The target is a carrier domain-containing protein from Streptomyces.

Target sequence: MNETEAAIRSIVVNDLFCEIPESEIGVDDGLRDVLALDSLGFLELRVACEQKFGVEISEADFTPEHFASIRSVAELIHRLRRSRLETA

Starting nanobody, numbered sequentially along the chain: DVQLVESGGGLVQPGGSLRLSCAASGFTLSDYINSWFRQAPGKEREFIGAISWRRDRSYYAVSEKGRFTISRDNSKNTLYLQMNSLRPEDTAVYYCAAMGLSPDDDNPFGYKYWGQGTLVTVSS

This is the structural model for those sequences.
Amino acid sequence: MNETEAAIRSIVVNDLFCEIPESEIGVDDGLRDVLALDSLGFLELRVACEQKFGVEISEADFTPEHFASIRSVAELIHRLRRSRLETA
Amino acid sequence: DVQLVESGGGLVQPGGSLRLSCAASGFTLSDYINSWFRQAPGKEREFIGAISWRRDRSYYAVSEKGRFTISRDNSKNTLYLQMNSLRPEDTAVYYCAAMGLSPDDDNPFGYKYWGQGTLVTVSS
Repeated sequence: MNETEAAIRSIVVNDLFCEIPESEIGVDDGLRDVLALDSLGFLELRVACEQKFGVEISEADFTPEHFASIRSVAELIHRLRRSRLETA
Repeated sequence: DVQLVESGGGLVQPGGSLRLSCAASGFTLSDYINSWFRQAPGKEREFIGAISWRRDRSYYAVSEKGRFTISRDNSKNTLYLQMNSLRPEDTAVYYCAAMGLSPDDDNPFGYKYWGQGTLVTVSS
């Protein structure tokens, strides 16, 4: 588990009130199907991730595929940061 | 008839303020997530922020640097966007939208209702 994934897990537990103990949450667990996020939960996660990681998550980025799991959100964040560096 | 109608757009000088309204009919705003978006010519639609039914909490895109405030008046079934310290780059068509939370909704990322938009021009 990398630092980005750990931070996202912390957001899910502490800021979004996920009832599953933090140590039992796998980075590949489905955010919708296993962690039970609804539309409001996904909105809250989007906003929290923007604030925590200093990235802008566009409407094109805000998709079920990118927000499928903690790992997929972490991958999105890394791509957003890497893309900005490569275009500089 | 289900309808969202934005109003309050217009021409404003840089540094000015403007309050947009979004009146809903045919459904109750507080049963949905209510969001503001904007779209400048030639650009992708941009999320500004949202307000939810849960304790009327407001959420803002990180690109929004504290200049905008979302509120809702449930007695008037109307959503508001207060915009302060306006800049030329805020020029866009502003849209309100409502995201359904029906148990049958298979897309928790989709908006069910959209307004037609109101134009805000920030120019000297």

All structures and effects on binding described here are computed, not measured.

## Variant 1: R54S

The binder's Arg54, in CDR2, rests against target Leu40. Would R54S be expected to mature affinity?

Prediction: No, it erodes affinity sharply. No reliable pose emerges, which suggests that serine is too short to replace the support arginine gives. The starting design remains the current lead.

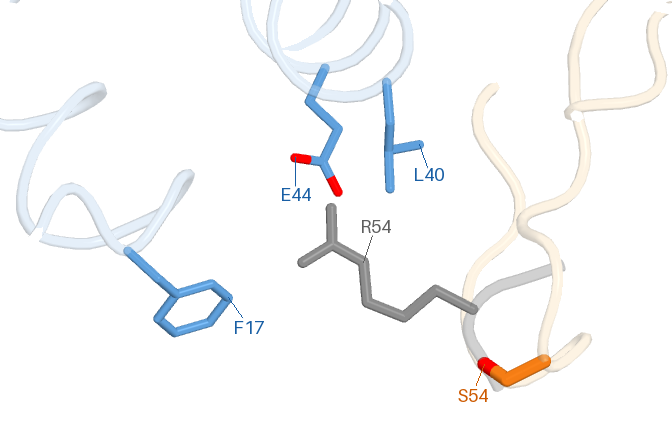
R54S, with the old side chain in gray, the new one in orange, and target Phe17, Leu40 and Glu44 in blue. These views use one predicted model apiece and draw its polar contacts as dashes; the discussion ignores those that don't recur across predictions.

## Variant 2: F109L

In CDR3, Phe109 sits against target Phe42, Phe62, Thr63, Pro64 and Phe67. Is the binder improved by F109L?

Prediction: It appears not; binding worsens. Leucine keeps most of these neighbours but misses target Phe67, while binder Pro108 and Tyr59 also lose some packing. The smaller side chain probably underfills this aromatic patch.

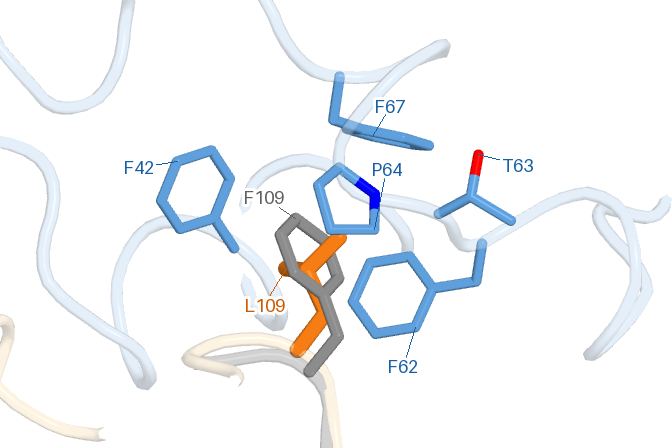
F109L beside target Phe42, Phe62, Thr63, Pro64 and Phe67.

## Variant 3: R54W, Y59N, D106W, F109Y

Binder Arg54 touches target Leu40, and binder Tyr59 lies along target Leu40, Leu43, Glu44 and Val47, hydrogen bonding to the glutamate. In CDR3, the Asp106 backbone bonds to target Arg32, and Phe109 occupies the aromatic patch. Do R54W, Y59N, D106W and F109Y leave predicted affinity intact?

Prediction: No, affinity drops steeply. The binder cannot be placed with confidence, and no single mutation can be blamed.

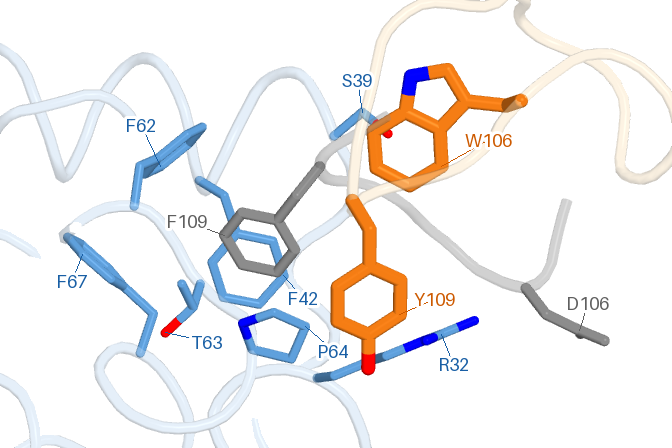
D106W and F109Y laid onto the earlier pose, near target Arg32, Phe42, Phe62 and Phe67.

## Variant 4: P108E

Pro108 in CDR3 contacts target Arg32, Ser39 and Phe42, and its backbone hydrogen bonds to that serine. What does P108E do to modelled binding strength?

Prediction: Binding strength decreases. Glutamate forms a salt bridge with target Arg32 but gives up Phe42 and the backbone bond. Binder Arg54 and Arg55 gain salt bridges too, so added charge pairs apparently fail to repay the lost fit.

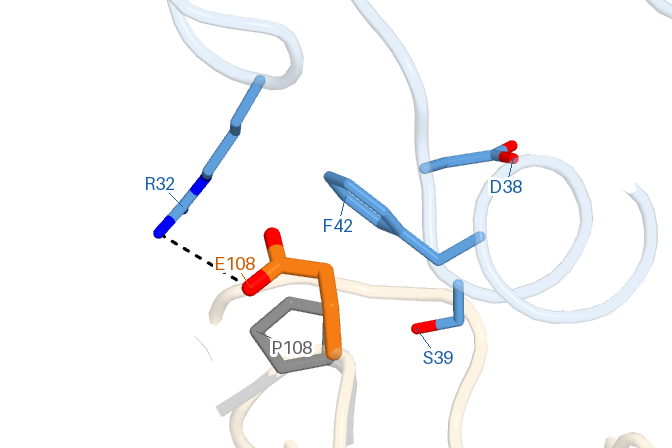
P108E beside target Arg32, Asp38, Ser39 and Phe42.

## Variant 5: L101I, P108L

Binder Leu101 touches target Ser39, as does binder Pro108, which also meets target Arg32 and Phe42. After L101I and P108L, should we expect more or less avid binding?

Prediction: Apparently neither; binding looks about the same. The new Leu108 keeps target Arg32, Phe42 and the backbone bond to Ser39, which may explain why it is tolerated. Binder Ile101 makes no lasting contact, and binder Arg57 loses its salt bridge. Neither mutation is kept.

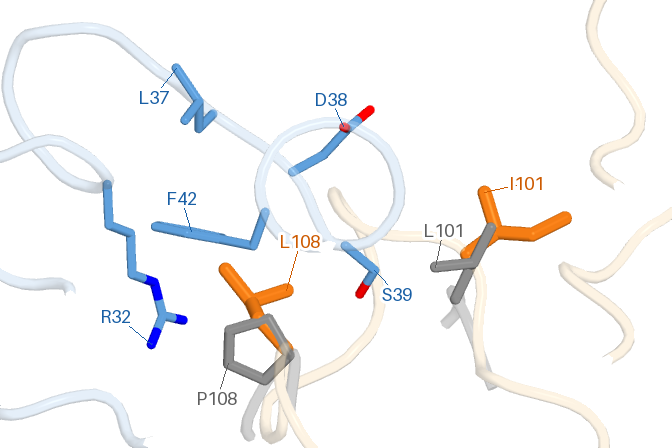
P108L and L101I near target Arg32, Ser39 and Phe42.

## Variant 6: P108T, F109V

Together, binder Pro108 and Phe109 cover the target from Arg32 and Ser39 to the aromatic patch. Would P108T with F109V be predicted to mature affinity?

Prediction: No, the pair erodes affinity severely, leaving no dependable pose. Valine plausibly fills the patch even less well than leucine, though threonine may share the blame.

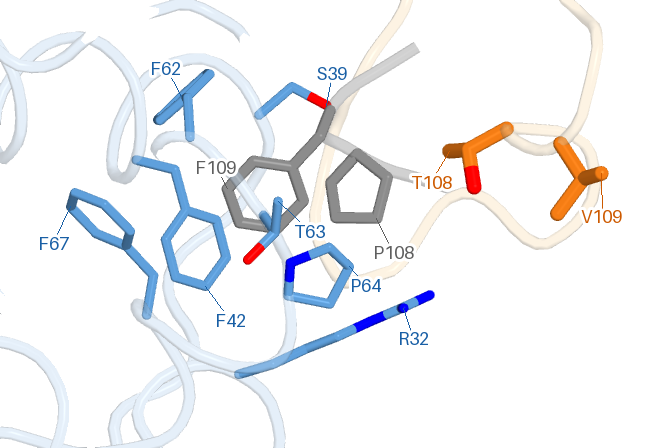
F109V and P108T laid onto the earlier pose, near target Arg32, Ser39, Phe42 and Phe67.

## Variant 7: I33R, R54K, L101V, P108G

Ile33 in CDR1 contacts target Ser39, Leu40 and Leu43. Binder Arg54 shares the first of those leucines, while binder Leu101 and Pro108 share the serine. Is the binder improved by I33R, R54K, L101V and P108G?

Prediction: It appears not; binding worsens greatly and the pose becomes uncertain. A charge beside the target's leucines or a more flexible CDR3 could be responsible, but the effects cannot be separated.

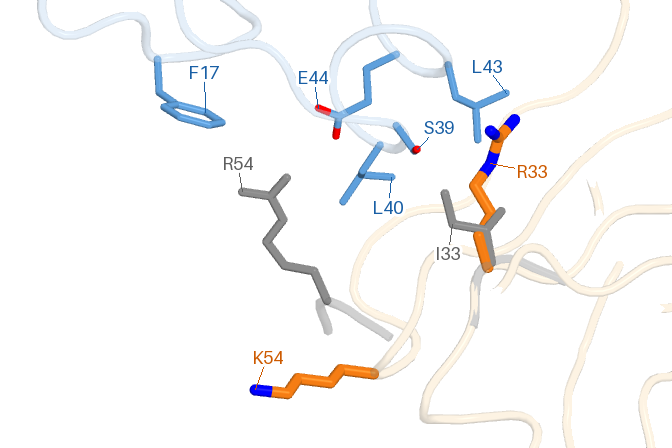
I33R and R54K laid onto the earlier pose, near target Ser39, Leu40 and Leu43.

## Variant 8: W53Q, Y59Q

The CDR2 aromatics Trp53 and Tyr59 both touch target Leu40, and the tyrosine extends along that helix to Val47. Do W53Q and Y59Q leave computed affinity intact?

Prediction: No, affinity falls a long way, and no convincing complex forms. Glutamine can hydrogen bond, but it probably covers this hydrophobic helix face poorly compared with a ring.

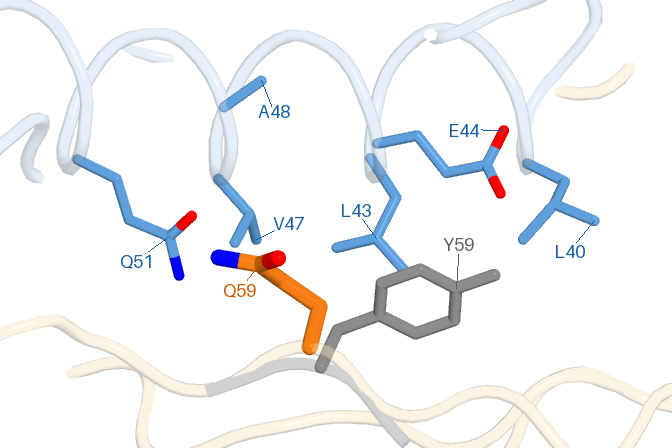
Y59Q laid onto the earlier pose, beside target Leu40, Leu43, Glu44 and Val47.

## Variant 9: S52G

Ser52 in CDR2 tucks against target Leu40. How does S52G affect predicted binding strength?

Prediction: Binding strength decreases, and the binder's placement becomes doubtful. Removing even this small side chain may leave a gap or loosen the loop.

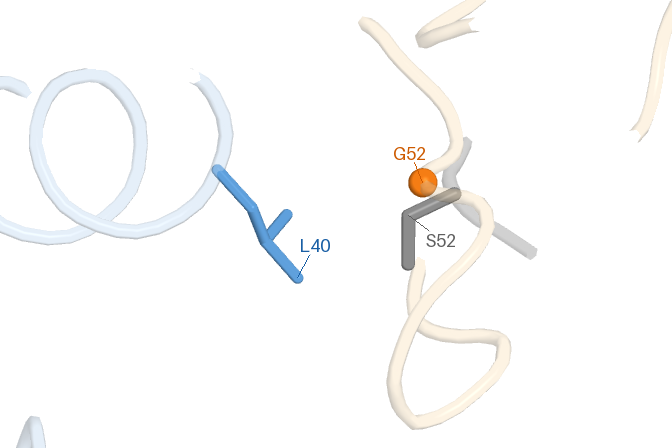
S52G beside target Leu40.

## Variant 10: S52G, R57Q, Y59F, F109W

Binder Ser52 touches target Leu40, and binder Phe109 the aromatic patch. Target Glu44 takes a salt bridge from binder Arg57 and a hydrogen bond from binder Tyr59. After S52G, R57Q, Y59F and F109W, does the modelled binder bind more or less avidly?

Prediction: Far less avidly, it seems, with no trustworthy pose. S52G is already unfavorable alone. Removing the charge and hydroxyl that face the glutamate, or crowding the patch, may add to the cost.

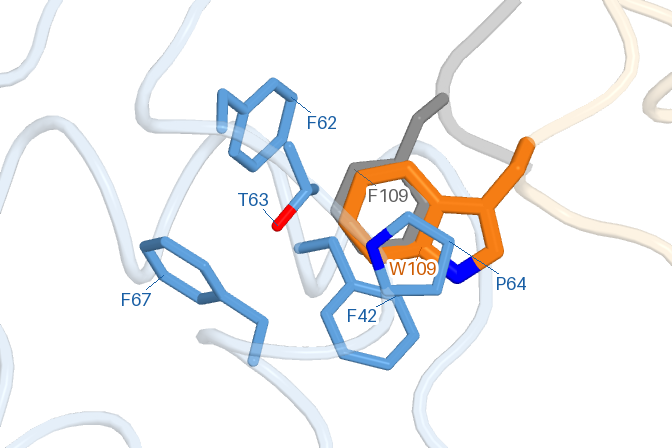
F109W beside target Phe42, Phe62, Thr63, Pro64 and Phe67.

## Variant 11: R57K, L101Y, P103H, P108L

Binder Arg57 pairs with target Glu44. In CDR3, Leu101 touches target Ser39, Pro103 has no regular partner, and Pro108 meets target Arg32, Ser39 and Phe42. Would R57K, L101Y, P103H and P108L be expected to mature affinity?

Prediction: Yes, together they mature affinity, and this variant becomes the current lead. The new Tyr101 reaches target Leu40, which binder Trp53 leaves, and Leu108 keeps its backbone bond. Binder Lys57 and His103 make no consistent contact, but binder Arg55 takes over the salt bridge to Glu44. This rearrangement may suit the helix better, though no one mutation earns the credit.

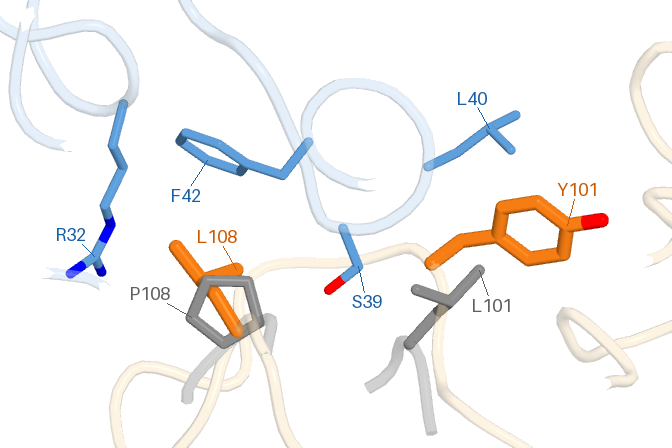
P108L and L101Y near target Arg32, Ser39, Leu40 and Phe42.

## Variant 12: S52F, F109V

In the current lead, Ser52 still meets target Leu40, and Phe109 the aromatic patch. Is the binder improved by S52F and F109V?

Prediction: It appears not; binding is much worse, with no settled pose. One mutation may crowd a tight site while the other underfills a roomy one.

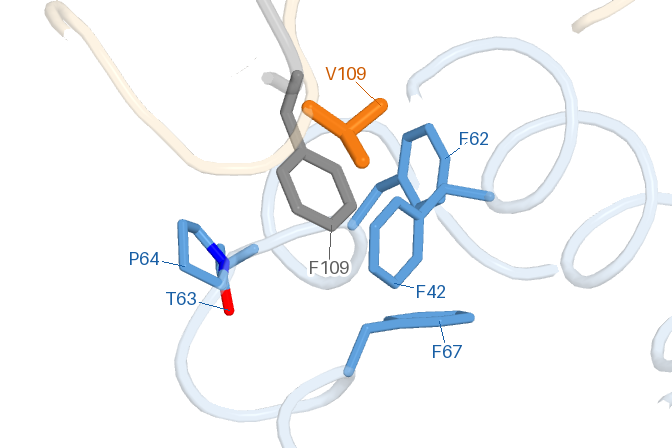
F109V beside target Phe42, Phe62, Thr63, Pro64 and Phe67.

## Variant 13: R55Q, F109M

Binder Arg55 now leans on target Leu40 and pairs with Glu44, while binder Phe109 fills the aromatic patch. Do R55Q and F109M leave predicted affinity intact?

Prediction: Yes, affinity is essentially intact. The glutamine makes no lasting contact, and binder Trp53 replaces Tyr101 against target Leu40. Methionine reaches the whole patch, including the target's Phe67 that leucine misses, so reach may matter more than aromaticity. The current lead is unchanged.

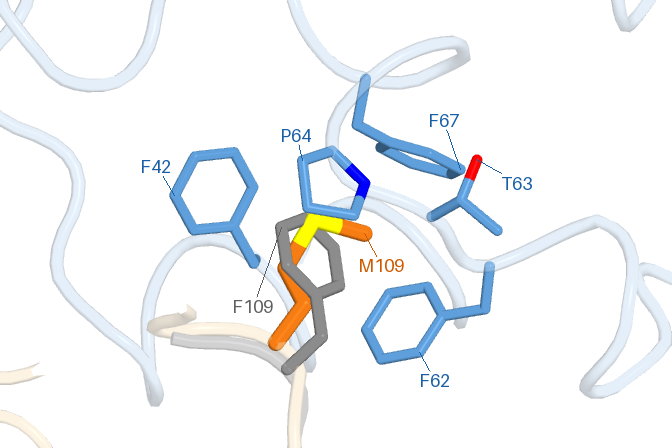
F109M beside target Phe42, Phe62, Thr63, Pro64 and Phe67.

## Variant 14: N34M, G100P

Asn34 in CDR1 has no stable contact with the target, and Gly100 in CDR3 hydrogen bonds through its backbone to target Ser39. What is the impact of N34M and G100P on computed binding strength?

Prediction: Binding strength increases, and both mutations join the current lead. The contacts do not explain why: proline keeps the same bond, methionine finds no partner, and binder Leu108 loses its bond to Ser39. A stiffer CDR3 or better packing within the nanobody is possible.

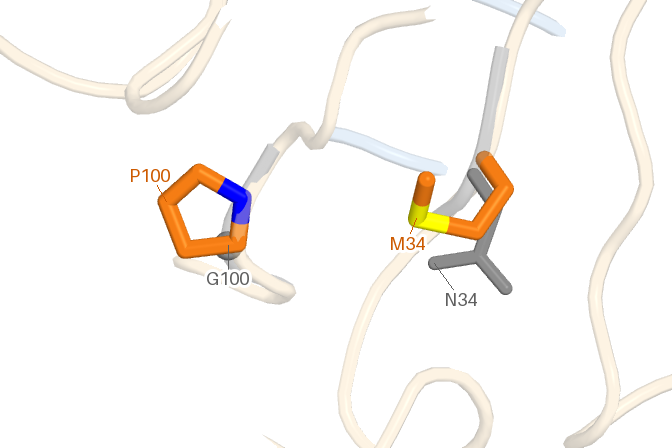
G100P and N34M, with no target residue close enough to be drawn.

## Variant 15: S52V

Binder Ser52 remains against target Leu40. After S52V, is the binder expected to bind more or less avidly?

Prediction: Much less avidly, it seems. Valine still touches the leucine, but binder Ile33, Ala50 and Tyr59 lose contact with target Ser39, Leu43 and Leu40, respectively. The branched side chain may wedge the surfaces apart. Since glycine also fares worse, serine's size or hydroxyl seems particularly suited here.

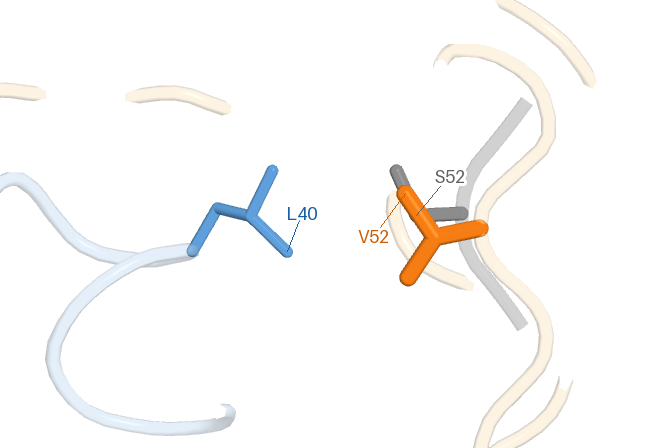
S52V beside target Leu40.

## Variant 16: I33L

The current lead's Ile33 contacts target Ser39 and Leu40. Would I33L count as a predicted affinity-maturing change?

Prediction: No, it erodes affinity. Leucine keeps target Leu40 and trades Ser39 for Leu43. The two side chains are similarly hydrophobic, so shape is the likely cause.

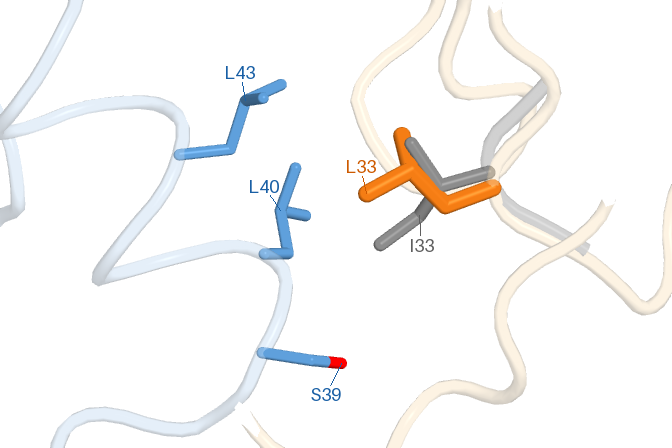
I33L beside target Ser39, Leu40 and Leu43.

## Variant 17: M99K

Met99 in CDR3 lies against target Ser39. Is the binder improved by M99K?

Prediction: It appears so, and the mutation is carried into the current lead. Lysine keeps the serine contact, while binder Arg54 regains target Leu40 and framework Val62 regains target Glu56. The lysine forms no salt bridge with the target, so the benefit may come from a subtle repositioning or from longer-range attraction to this acidic protein.

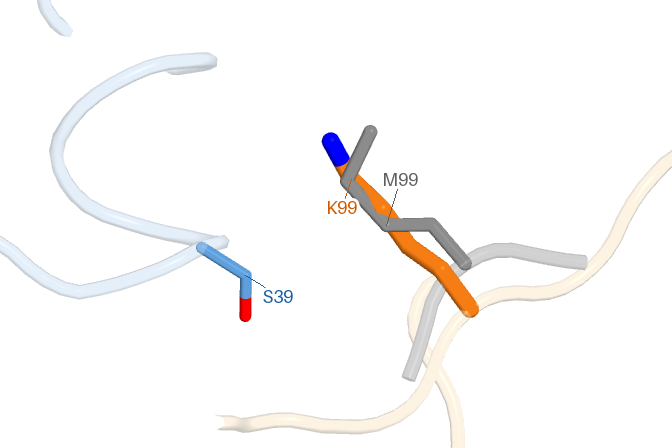
M99K beside target Ser39.

## Variant 18: Y59W

Binder Tyr59 spans target Leu40, Leu43, Glu44 and Val47 and hydrogen bonds to the glutamate. Does Y59W leave modelled affinity intact?

Prediction: No, affinity drops. Tryptophan covers the same residues but loses the hydrogen bond, and binder Val62 slips from target Glu56. The site seems to prefer a ring that also carries a well-placed hydroxyl.

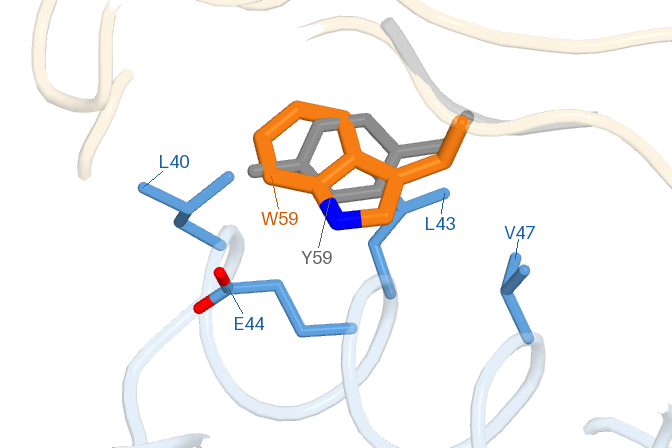
Y59W beside target Leu40, Leu43, Glu44 and Val47.

## Variant 19: R54S, H103S

Binder Arg54 now forms a salt bridge with target Asp38 and touches Leu40. Binder His103 nestles against target Arg32 and Asp38, hydrogen bonding to the backbones of Arg32 and Leu37. How do R54S and H103S affect predicted binding strength?

Prediction: Binding strength decreases. The new Ser54 only grazes target Leu40, Ser103 loses its hold on the target, and binder Pro100 and Ser102 lose their bonds to target Ser39. The serines are probably too short to reach the target's loop, though their separate costs are unknown.

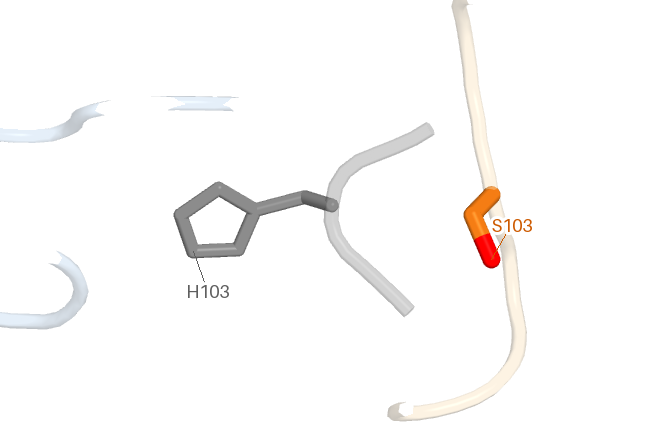
H103S, with the old binder laid onto the new pose and no target residue close enough to be drawn.

## What the target wants from a binder

The best design is variant 17, which carries N34M, R57K, M99K, G100P, L101Y, P103H and P108L. It is predicted to bind far better than the start, with a confidently modelled interface.

Final sequence: DVQLVESGGGLVQPGGSLRLSCAASGFTLSDYIMSWFRQAPGKEREFIGAISWRRDKSYYAVSEKGRFTISRDNSKNTLYLQMNSLRPEDTAVYYCAAKPYSHDDDNLFGYKYWGQGTLVTVSS

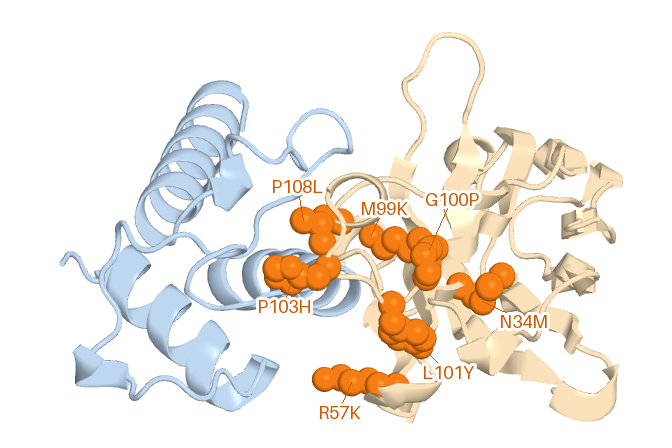
The final complex, with the target in pale blue, the binder in pale orange and side chains that differ from the start as orange spheres.

Along the target helix from Ser39 to Val47, the predictions favor closely fitted binder side chains: isoleucine at 33, a small serine at 52, and tyrosine at 59 for both packing and a hydrogen bond to target Glu44. The target's patch of Phe42, Phe62 and Phe67 calls for a hydrophobic side chain with enough reach at binder position 109, either phenylalanine or possibly methionine.

Around target Arg32 and Asp38 to Leu40, the predictions favor arginine at binder position 54 and lysine at 99, with proline or leucine at 108. Binder Pro100, Tyr101 and His103 also contact this region in the best design, although each arrives alongside other mutations.

The predictions argue against shortening binder positions 54 or 109, resizing 52, replacing the tyrosine at 59, or trading the fit at 108 for a salt bridge.